# Substitutions in a minibinder against a Sorangium rubrerythrin diiron-binding domain-containing protein

The target was a rubrerythrin diiron-binding domain-containing protein from Sorangium.

Target sequence: MASVIGGEAAFIGSLTELIELNWSTVDALAAALSRMSRPGDKSRLAGFLHDHERHLEVLAALAHELGEPPVESAVRPKLRSKALTNGMVGDRAILEAMRHYEEDSCAAYERMISFREGLSERARDVLRHSLAVERRHRDWFSEQLDSRQGLLLLPL

Starting binder sequence: MTEEDRKAFLKLIEELRELLKENGDEFDISQKIRIKFLIKEIELYLDADSNAEQLKRFVKYHKKNL

Folding the sequences together gives this model.
């Protein structure tokens, strides 16, 4: 009992935070999807949204295997970025906000995977797959921001 | 979990699926995802034949906040 309290408690806290971050990212993607102007971008973001739903299913199964109660996340957290709530900003600002969310997601998964306690090698491999998906999301946003030559936009 | 609990959860899954099918237009994207996730959580506990008490509290919380 004593030997697992400190390490396992930190691991469980990190799992809870990762689940909460995934919900925040779902809400951010939903907002971004509704506001992006290009149909191809909407389609891509819908795919990313589906991937985050899969992540939540994986994390829920992991929490269940560990004997942890389901994480309560019925309340939509306030979005961190004005770009996702401000109707006066364009696609570029939305893409920048979403890249930041996906960067945070990658960092959270990397931290989770690095725990020595609380995570079987099987579970670690499953989370590595989720991280690979999140890296592809982040990279897609970065590529769009790098490749799009925008017209000069007036500051808002 | 008891057989009574199992039957109640199976009925709840049916109700939630019908809610999405017949009344989906009343929910935004984030709400629909939360309802679908609730169904998946219930299915997880049914498949594992897990203790129902954790799940009952989770369901009660989510229904209150829909």
């Amino acid at each position: 009992m004593a030997s697992v309290i400190g390490g396992e408690a930190a691991f469980i806290g990190s799992l809870t935070e990762l689940i909460e971050l995934n919900w925040s990212t779902v809400d951010a993607l939903a907002a971004a999807l509704s506001r992006m102007s290009r149909p191809g971008d909407k389609s891509r973001l819908a795919g990313f949204l589906h991937d985050h739903e899969r992540h939540l299913e994986v994390l829920a199964a992991l929490a269940h295997e560990l004997g942890e109660p389901p994480v309560e996340s019925a309340v939509r957290p306030k979005l961190r970025s004005k770009a996702l709530t401000n109707g006066m900003v364009g696609d570029r600002a939305i893409l920048e906000a979403m890249r930041h969310y996906e960067e945070d997601s990658c960092a959270a998964y990397e931290r989770m995977i690095s725990f020595r306690e609380g995570l079987s090698e099987r579970a670690r491999d499953v989370l590595r797959h989720s991280l690979a998906v999140e890296r592809r999301h982040r990279d897609w946003f970065s590529e769009q921001l790098d490749s799009r030559q925008g017209l000069l936009l007036l500051p808002l | 979990m008891t057989e009574e609990d199992r039957k109640a959860f199976l009925k709840l899954i049916e109700e939630l699926r019908e809610l999405l099918k017949e009344n989906g237009d009343e929910f935004d994207i984030s709400q629909k995802i939360r309802i679908k996730f609730l169904i998946k959580e219930i299915e997880l506990y049914l498949d594992a034949d897990s203790n129902a008490e954790q799940l009952k509290r989770f369901v009660k919380y989510h229904k209150k906040n829909l």

All structures and effects described here came from computational prediction, and none was measured.

## 1. Asn65→Arg

Asn65, on the binder's third helix, only grazed target Val75. With arginine there, predicted binding was unchanged, and the starting design remained the incumbent. Arg65 formed a salt bridge with target Glu20, but the one between binder Arg34 and target Asp27 disappeared. Gains and losses across the interface may have cancelled.

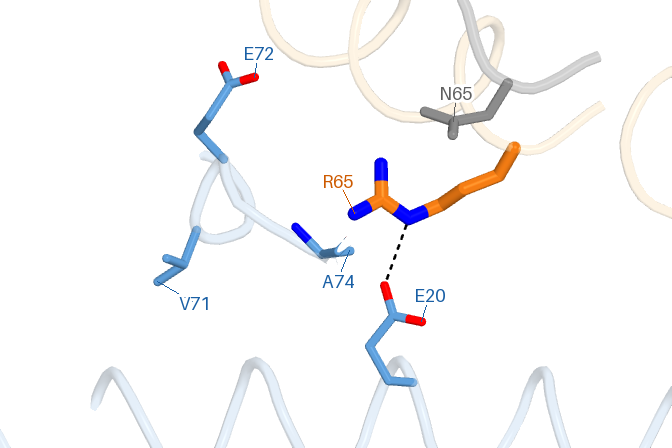
Asn65→Arg near target Glu20 and Ala74, with the old binder laid onto the new pose, the old side chain gray, the new one orange and target residues blue. Only one of the repeated predictions is pictured each time, with dashes for its possible hydrogen bonds; a bond that most other predictions lack is treated as absent in the text.

## 2. Phe58→Val/Tyr61→Val

In the third helix, Phe58 lay against target Pro70, Val71 and Glu72, and Tyr61 against Glu72. Predicted affinity stayed about level, and the pair was not kept. Both valines touched target Val71, and Val61 also reached Ala74. Smaller nonpolar side chains apparently covered this stretch adequately.

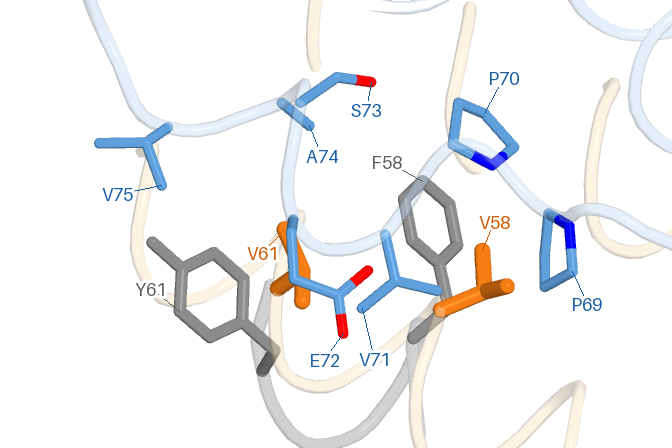
Phe58→Val/Tyr61→Val beside the target segment from Pro69 to Val75.

## 3. Ser30→Gly/Arg34→Asn

Both second-helix residues engaged target Asp27, Ser30 through a hydrogen bond and Arg34 through a salt bridge. Arg34 also rested on target Trp23 and Ala74. The variant scored far below the incumbent. The Gly30 backbone hydrogen-bonded to target Arg76, and Asn34 touched Trp23 and Arg76. Leaving Asp27 without either partner was probably costly, although the two effects could not be separated.

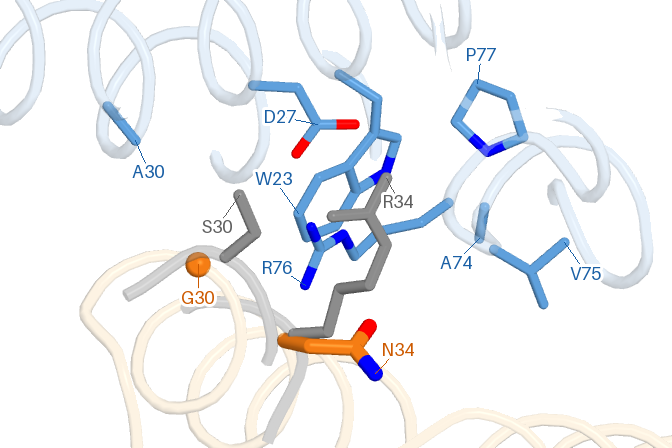
Ser30→Gly/Arg34→Asn with target Trp23, Asp27, Ala74 and Arg76.

## 4. Tyr45→Leu/Phe58→His

Tyr45, in the second helix, contacted target His64 and Pro70, while Phe58 covered Pro70 through Glu72. Predicted affinity decreased sharply. Leu45 retained only His64, His58 found no stable partner, and the binder shifted on the target. Removing both rings from Pro70 at once may have loosened this end of the interface.

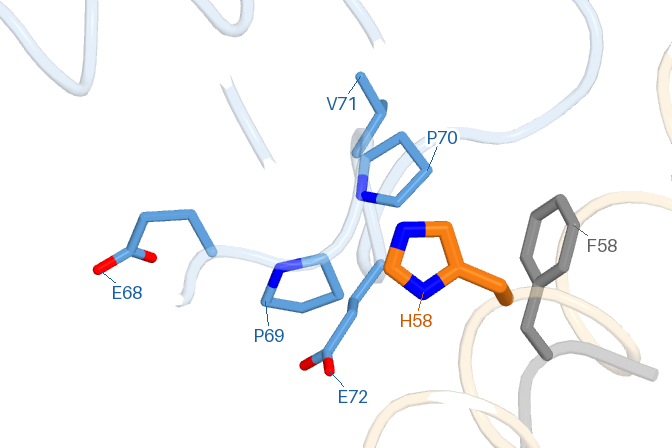
Phe58→His beside target Pro70, Val71 and Glu72.

## 5. Lys36→Glu

Lys36, in the second helix, made marginal contact with target Glu53. Reversing its charge was predicted to be very harmful. Glu36 placed a carboxylate close to that of Glu53, making repulsion the likely cause. A new salt bridge from binder Lys40 to target Glu57 did not compensate.

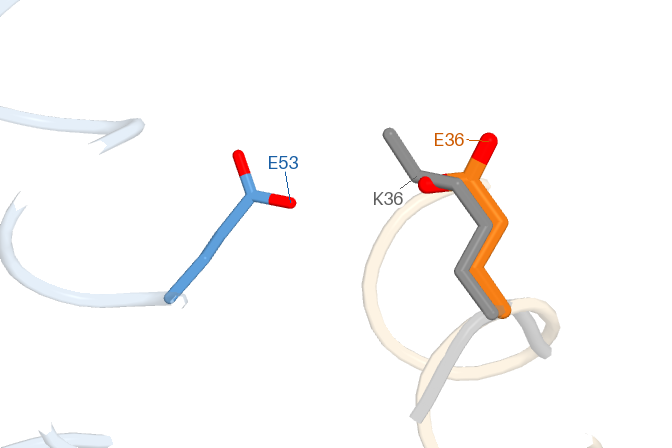
Lys36→Glu next to target Glu53.

## 6. Arg34→Ala

This step altered only Arg34, the partner of target Trp23, Asp27 and Ala74. Predicted binding was reduced. Ala34 still touched Trp23 but lost the other two, and binder Ser50 lost its hydrogen bond to target His64. Arginine probably contributed both reach and charge, since the Asp27 salt bridge had also lapsed in step 1 without a net penalty.

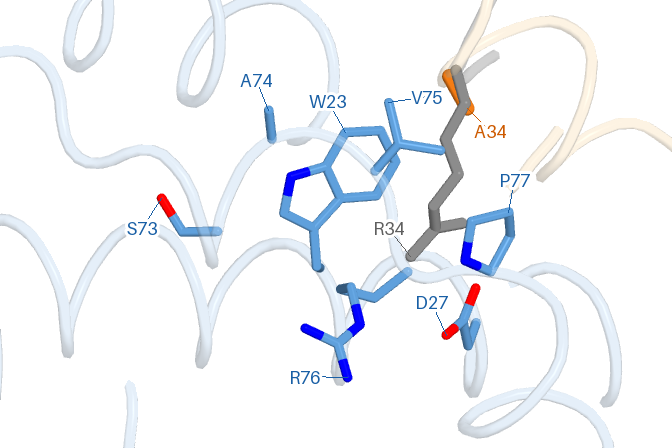
Arg34→Ala with target Trp23, Asp27 and Ala74.

## 7. Arg34→Met/Tyr45→Phe

Arg34 bridged to target Asp27 beside Trp23 and Ala74, and Tyr45 leaned on His64 and Pro70. Predicted affinity was much lower with this pair. Met34 kept only Trp23, while Phe45 held His64 and exchanged Pro70 for Pro69. A long, uncharged side chain seemed a poor stand-in for arginine, but the missing tyrosine hydroxyl may also have mattered.

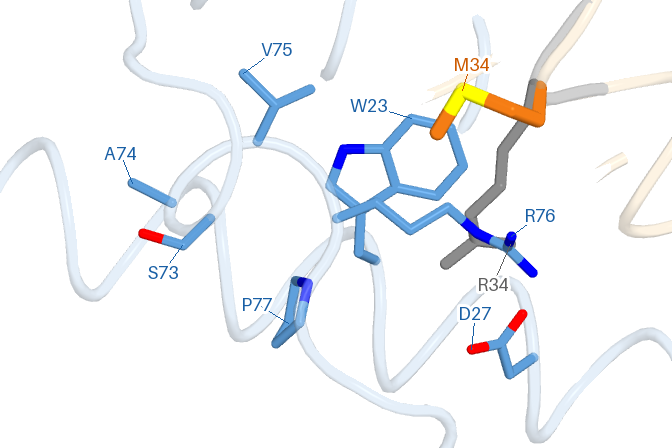
Arg34→Met with target Trp23, Asp27 and Ala74.

## 8. Lys36→Pro/Lys40→Val

These lysines sat one turn apart on the second helix, Lys36 at the edge of target Glu53 and Lys40 against Glu57. The variant scored well below the incumbent, by a large margin. No reliable binding mode emerged, so new contacts could not be assigned. Proline may have disrupted the helix, and the pair also removed two positive charges facing acidic residues.

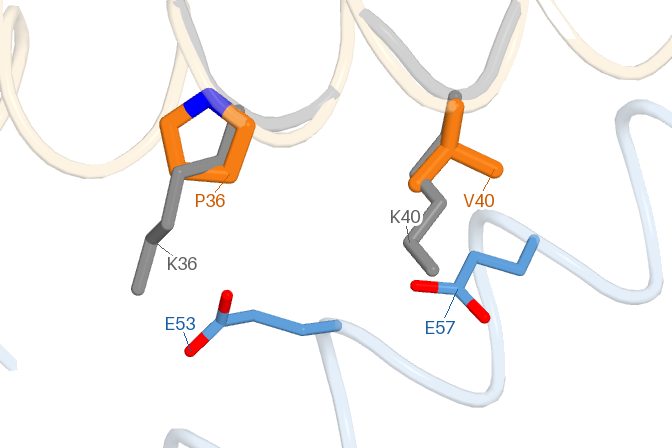
Lys36→Pro/Lys40→Val laid onto the earlier design's pose, with target Glu53 and Glu57.

## 9. Ser30→Leu/Leu44→Phe

Ser30 hydrogen-bonded to target Asp27, and Leu44, farther along the second helix, touched His64. Predicted affinity decreased. Leu30 nestled against target Val26, Asp27 and Ala30, and Phe44 spread over Ala60, Ala61 and His64. The broader packing may not have repaid covering Asp27 without a hydrogen bond, though neither substitution was tested alone.

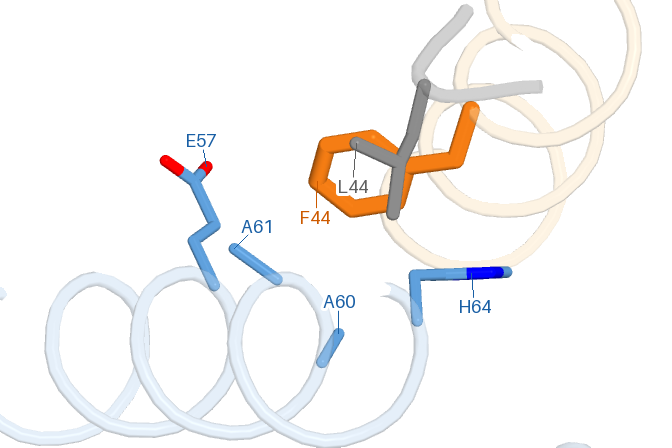
Leu44→Phe with target Ala60, Ala61 and His64.

## 10. Arg34→Ile

Isoleucine replaced the arginine that linked target Asp27, Trp23 and Ala74. Predicted binding was greatly reduced, and the binder could not be placed with confidence. Like alanine, isoleucine could not pair with Asp27. Its branched shape might explain the heavier penalty, but no dependable structure was available to show this.

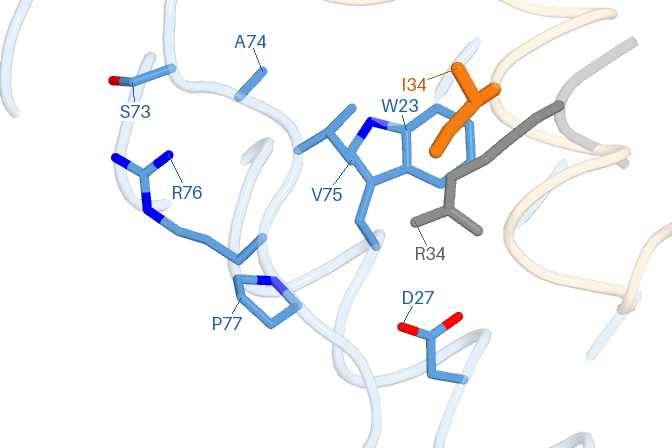
Arg34→Ile with target Trp23, Asp27 and Ala74.

## 11. Glu41→Asp

Glu41, in the second helix, lightly brushed target Ala60 and Pro70. Shortening it by one methylene gave a much lower predicted affinity. Asp41 kept only the faint contact with Ala60. So small a change in contacts did not explain the result, although aspartate's weaker preference for helices may have contributed.

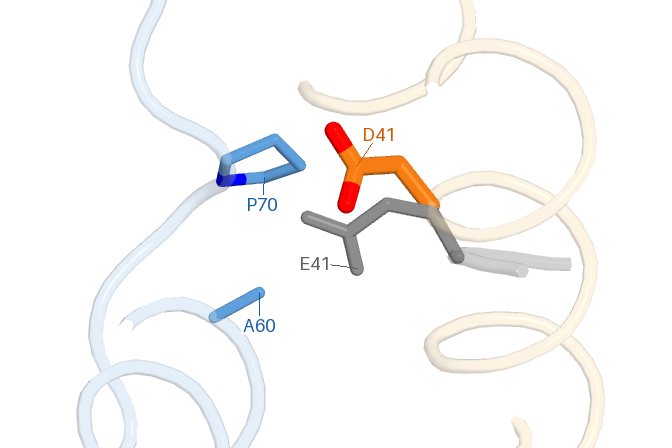
Glu41→Asp near target Ala60 and Pro70.

## 12. Lys36→Arg/Phe37→Tyr

Lys36 scarcely reached target Glu53, and its neighbor Phe37 sat on Trp23, Leu56 and Ala60. Predicted binding was improved, and the variant became the incumbent. Arg36 formed a salt bridge with Glu53, while Tyr37 preserved the packing of the ring it replaced. Binder Ile29, Glu41 and Leu44 also gained contacts. The salt bridge was a plausible source of the benefit, in keeping with step 5, but neither substitution was isolated.

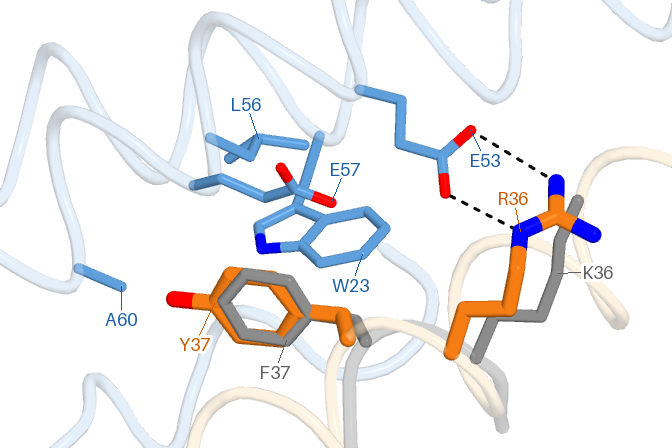
Lys36→Arg/Phe37→Tyr with target Trp23, Glu53, Leu56 and Ala60.

## 13. Arg57→Pro/Phe58→Trp

In the new incumbent, third-helix Arg57 made a salt bridge with target Glu72, and Phe58 lay along Pro70 through Glu72. The pair was predicted to be harmless but brought no advantage, and was dropped. Pro57 had no lasting target contact. Trp58 stayed on Pro70 and Glu72 and hydrogen-bonded to the Val71 backbone. Either the salt bridge mattered little or tryptophan offset its loss.

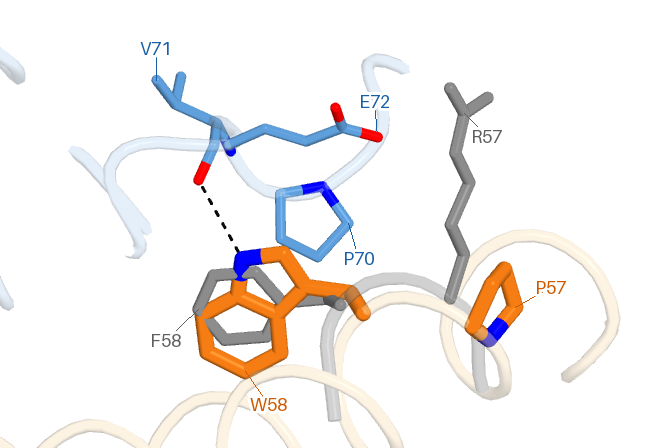
Arg57→Pro/Phe58→Trp beside target Pro70, Val71 and Glu72.

## 14. Gln31→Arg

Gln31, in the second helix, just skimmed target Arg76. The variant scored about the same as the incumbent, which was retained. Arg31 made no persistent contact with the target, suggesting that this position lay outside the working interface.

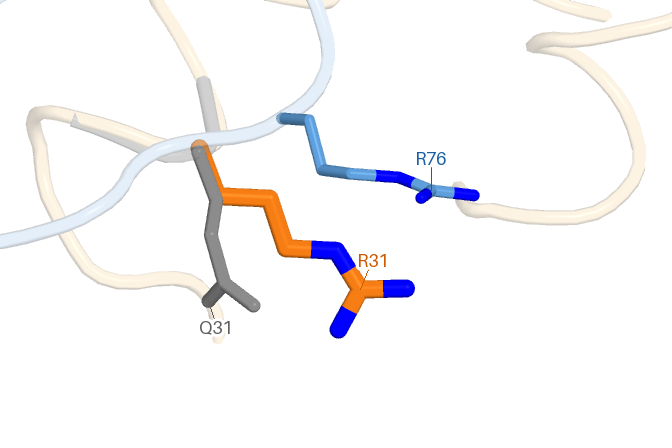
Gln31→Arg near target Arg76.

## 15. Arg34→Asn/Arg36→Tyr

Arg34 paired with target Asp27, touched Trp23 and hydrogen-bonded to the Ala74 backbone, while lying close to the like charge of Arg76. Arg36 paired with target Glu53. Predicted affinity decreased steeply, and no trustworthy complex was obtained. Neither replacement could form a salt bridge, so the helix probably lost two anchors together.

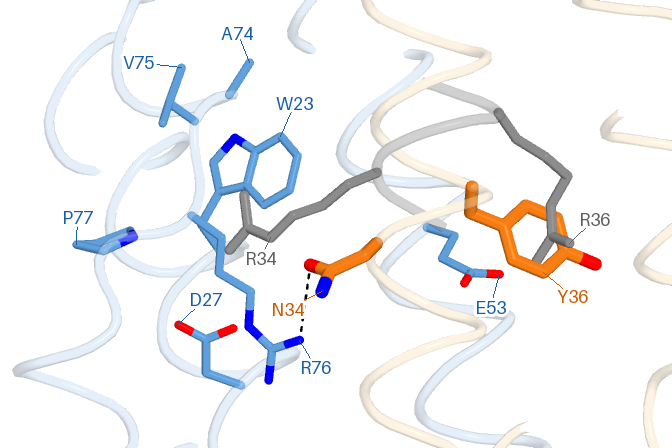
Arg34→Asn/Arg36→Tyr with target Trp23, Asp27, Glu53 and Arg76.

## 16. Tyr61→Ser

Tyr61 rested against target Glu72. With serine in its place, predicted affinity was higher, and the substitution was carried forward. Ser61 touched target Val75, while binder Arg34 gained a hydrogen bond to the Ser73 backbone and packing against Ala74 and Pro77. Binder Arg57 lost its salt bridge with Glu72. Removing the ring may have let this target segment settle more favorably. Valine had given no gain in step 2, but there Phe58 had also been replaced.

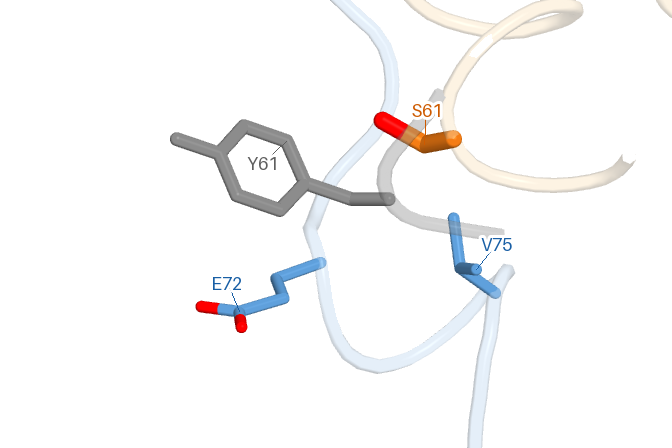
Tyr61→Ser with target Glu72 and Val75.

## The resulting design and the target's preferences

The best design carried Lys36→Arg/Phe37→Tyr/Tyr61→Ser. It scored far above the starting design, and its interface was predicted with confidence.

Final binder sequence: MTEEDRKAFLKLIEELRELLKENGDEFDISQKIRIRYLIKEIELYLDADSNAEQLKRFVKSHKKNL

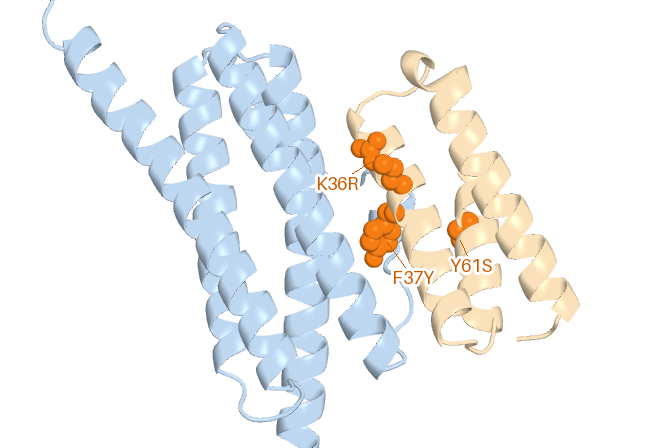
The final complex, with the target pale blue, the binder pale orange and side chains differing from the start as orange spheres.

The predictions favored a second helix that combined nonpolar packing with positive charges facing the target's acids. Binder Ile29, Ile33 and an aromatic ring at position 37 covered target Trp23, Val26, Ala30, Leu49, Leu56 and Ala60. Arginine was preferred at position 34, where it reached both target Asp27 and the segment from Ser73 to Pro77, and every variant that replaced it fared worse. Position 36 favored a positive charge opposite target Glu53, with arginine in the best design. Ser30, Lys40, Glu41, Leu44 and Tyr45 were retained, although only Glu41 among them was tested alone.

On the third helix, the predictions favored serine over tyrosine at position 61. Position 58 appeared to need nonpolar contact with the target segment around Pro70, as valine and tryptophan were each tolerated within a pair. Arginine at position 31 or 65 added nothing. The models disfavored an acid at position 36, aspartate at 41 and uncharged residues at 34, as well as paired substitutions that removed the Ser30 hydroxyl, put proline in the second helix or stripped both aromatic contacts from target Pro70.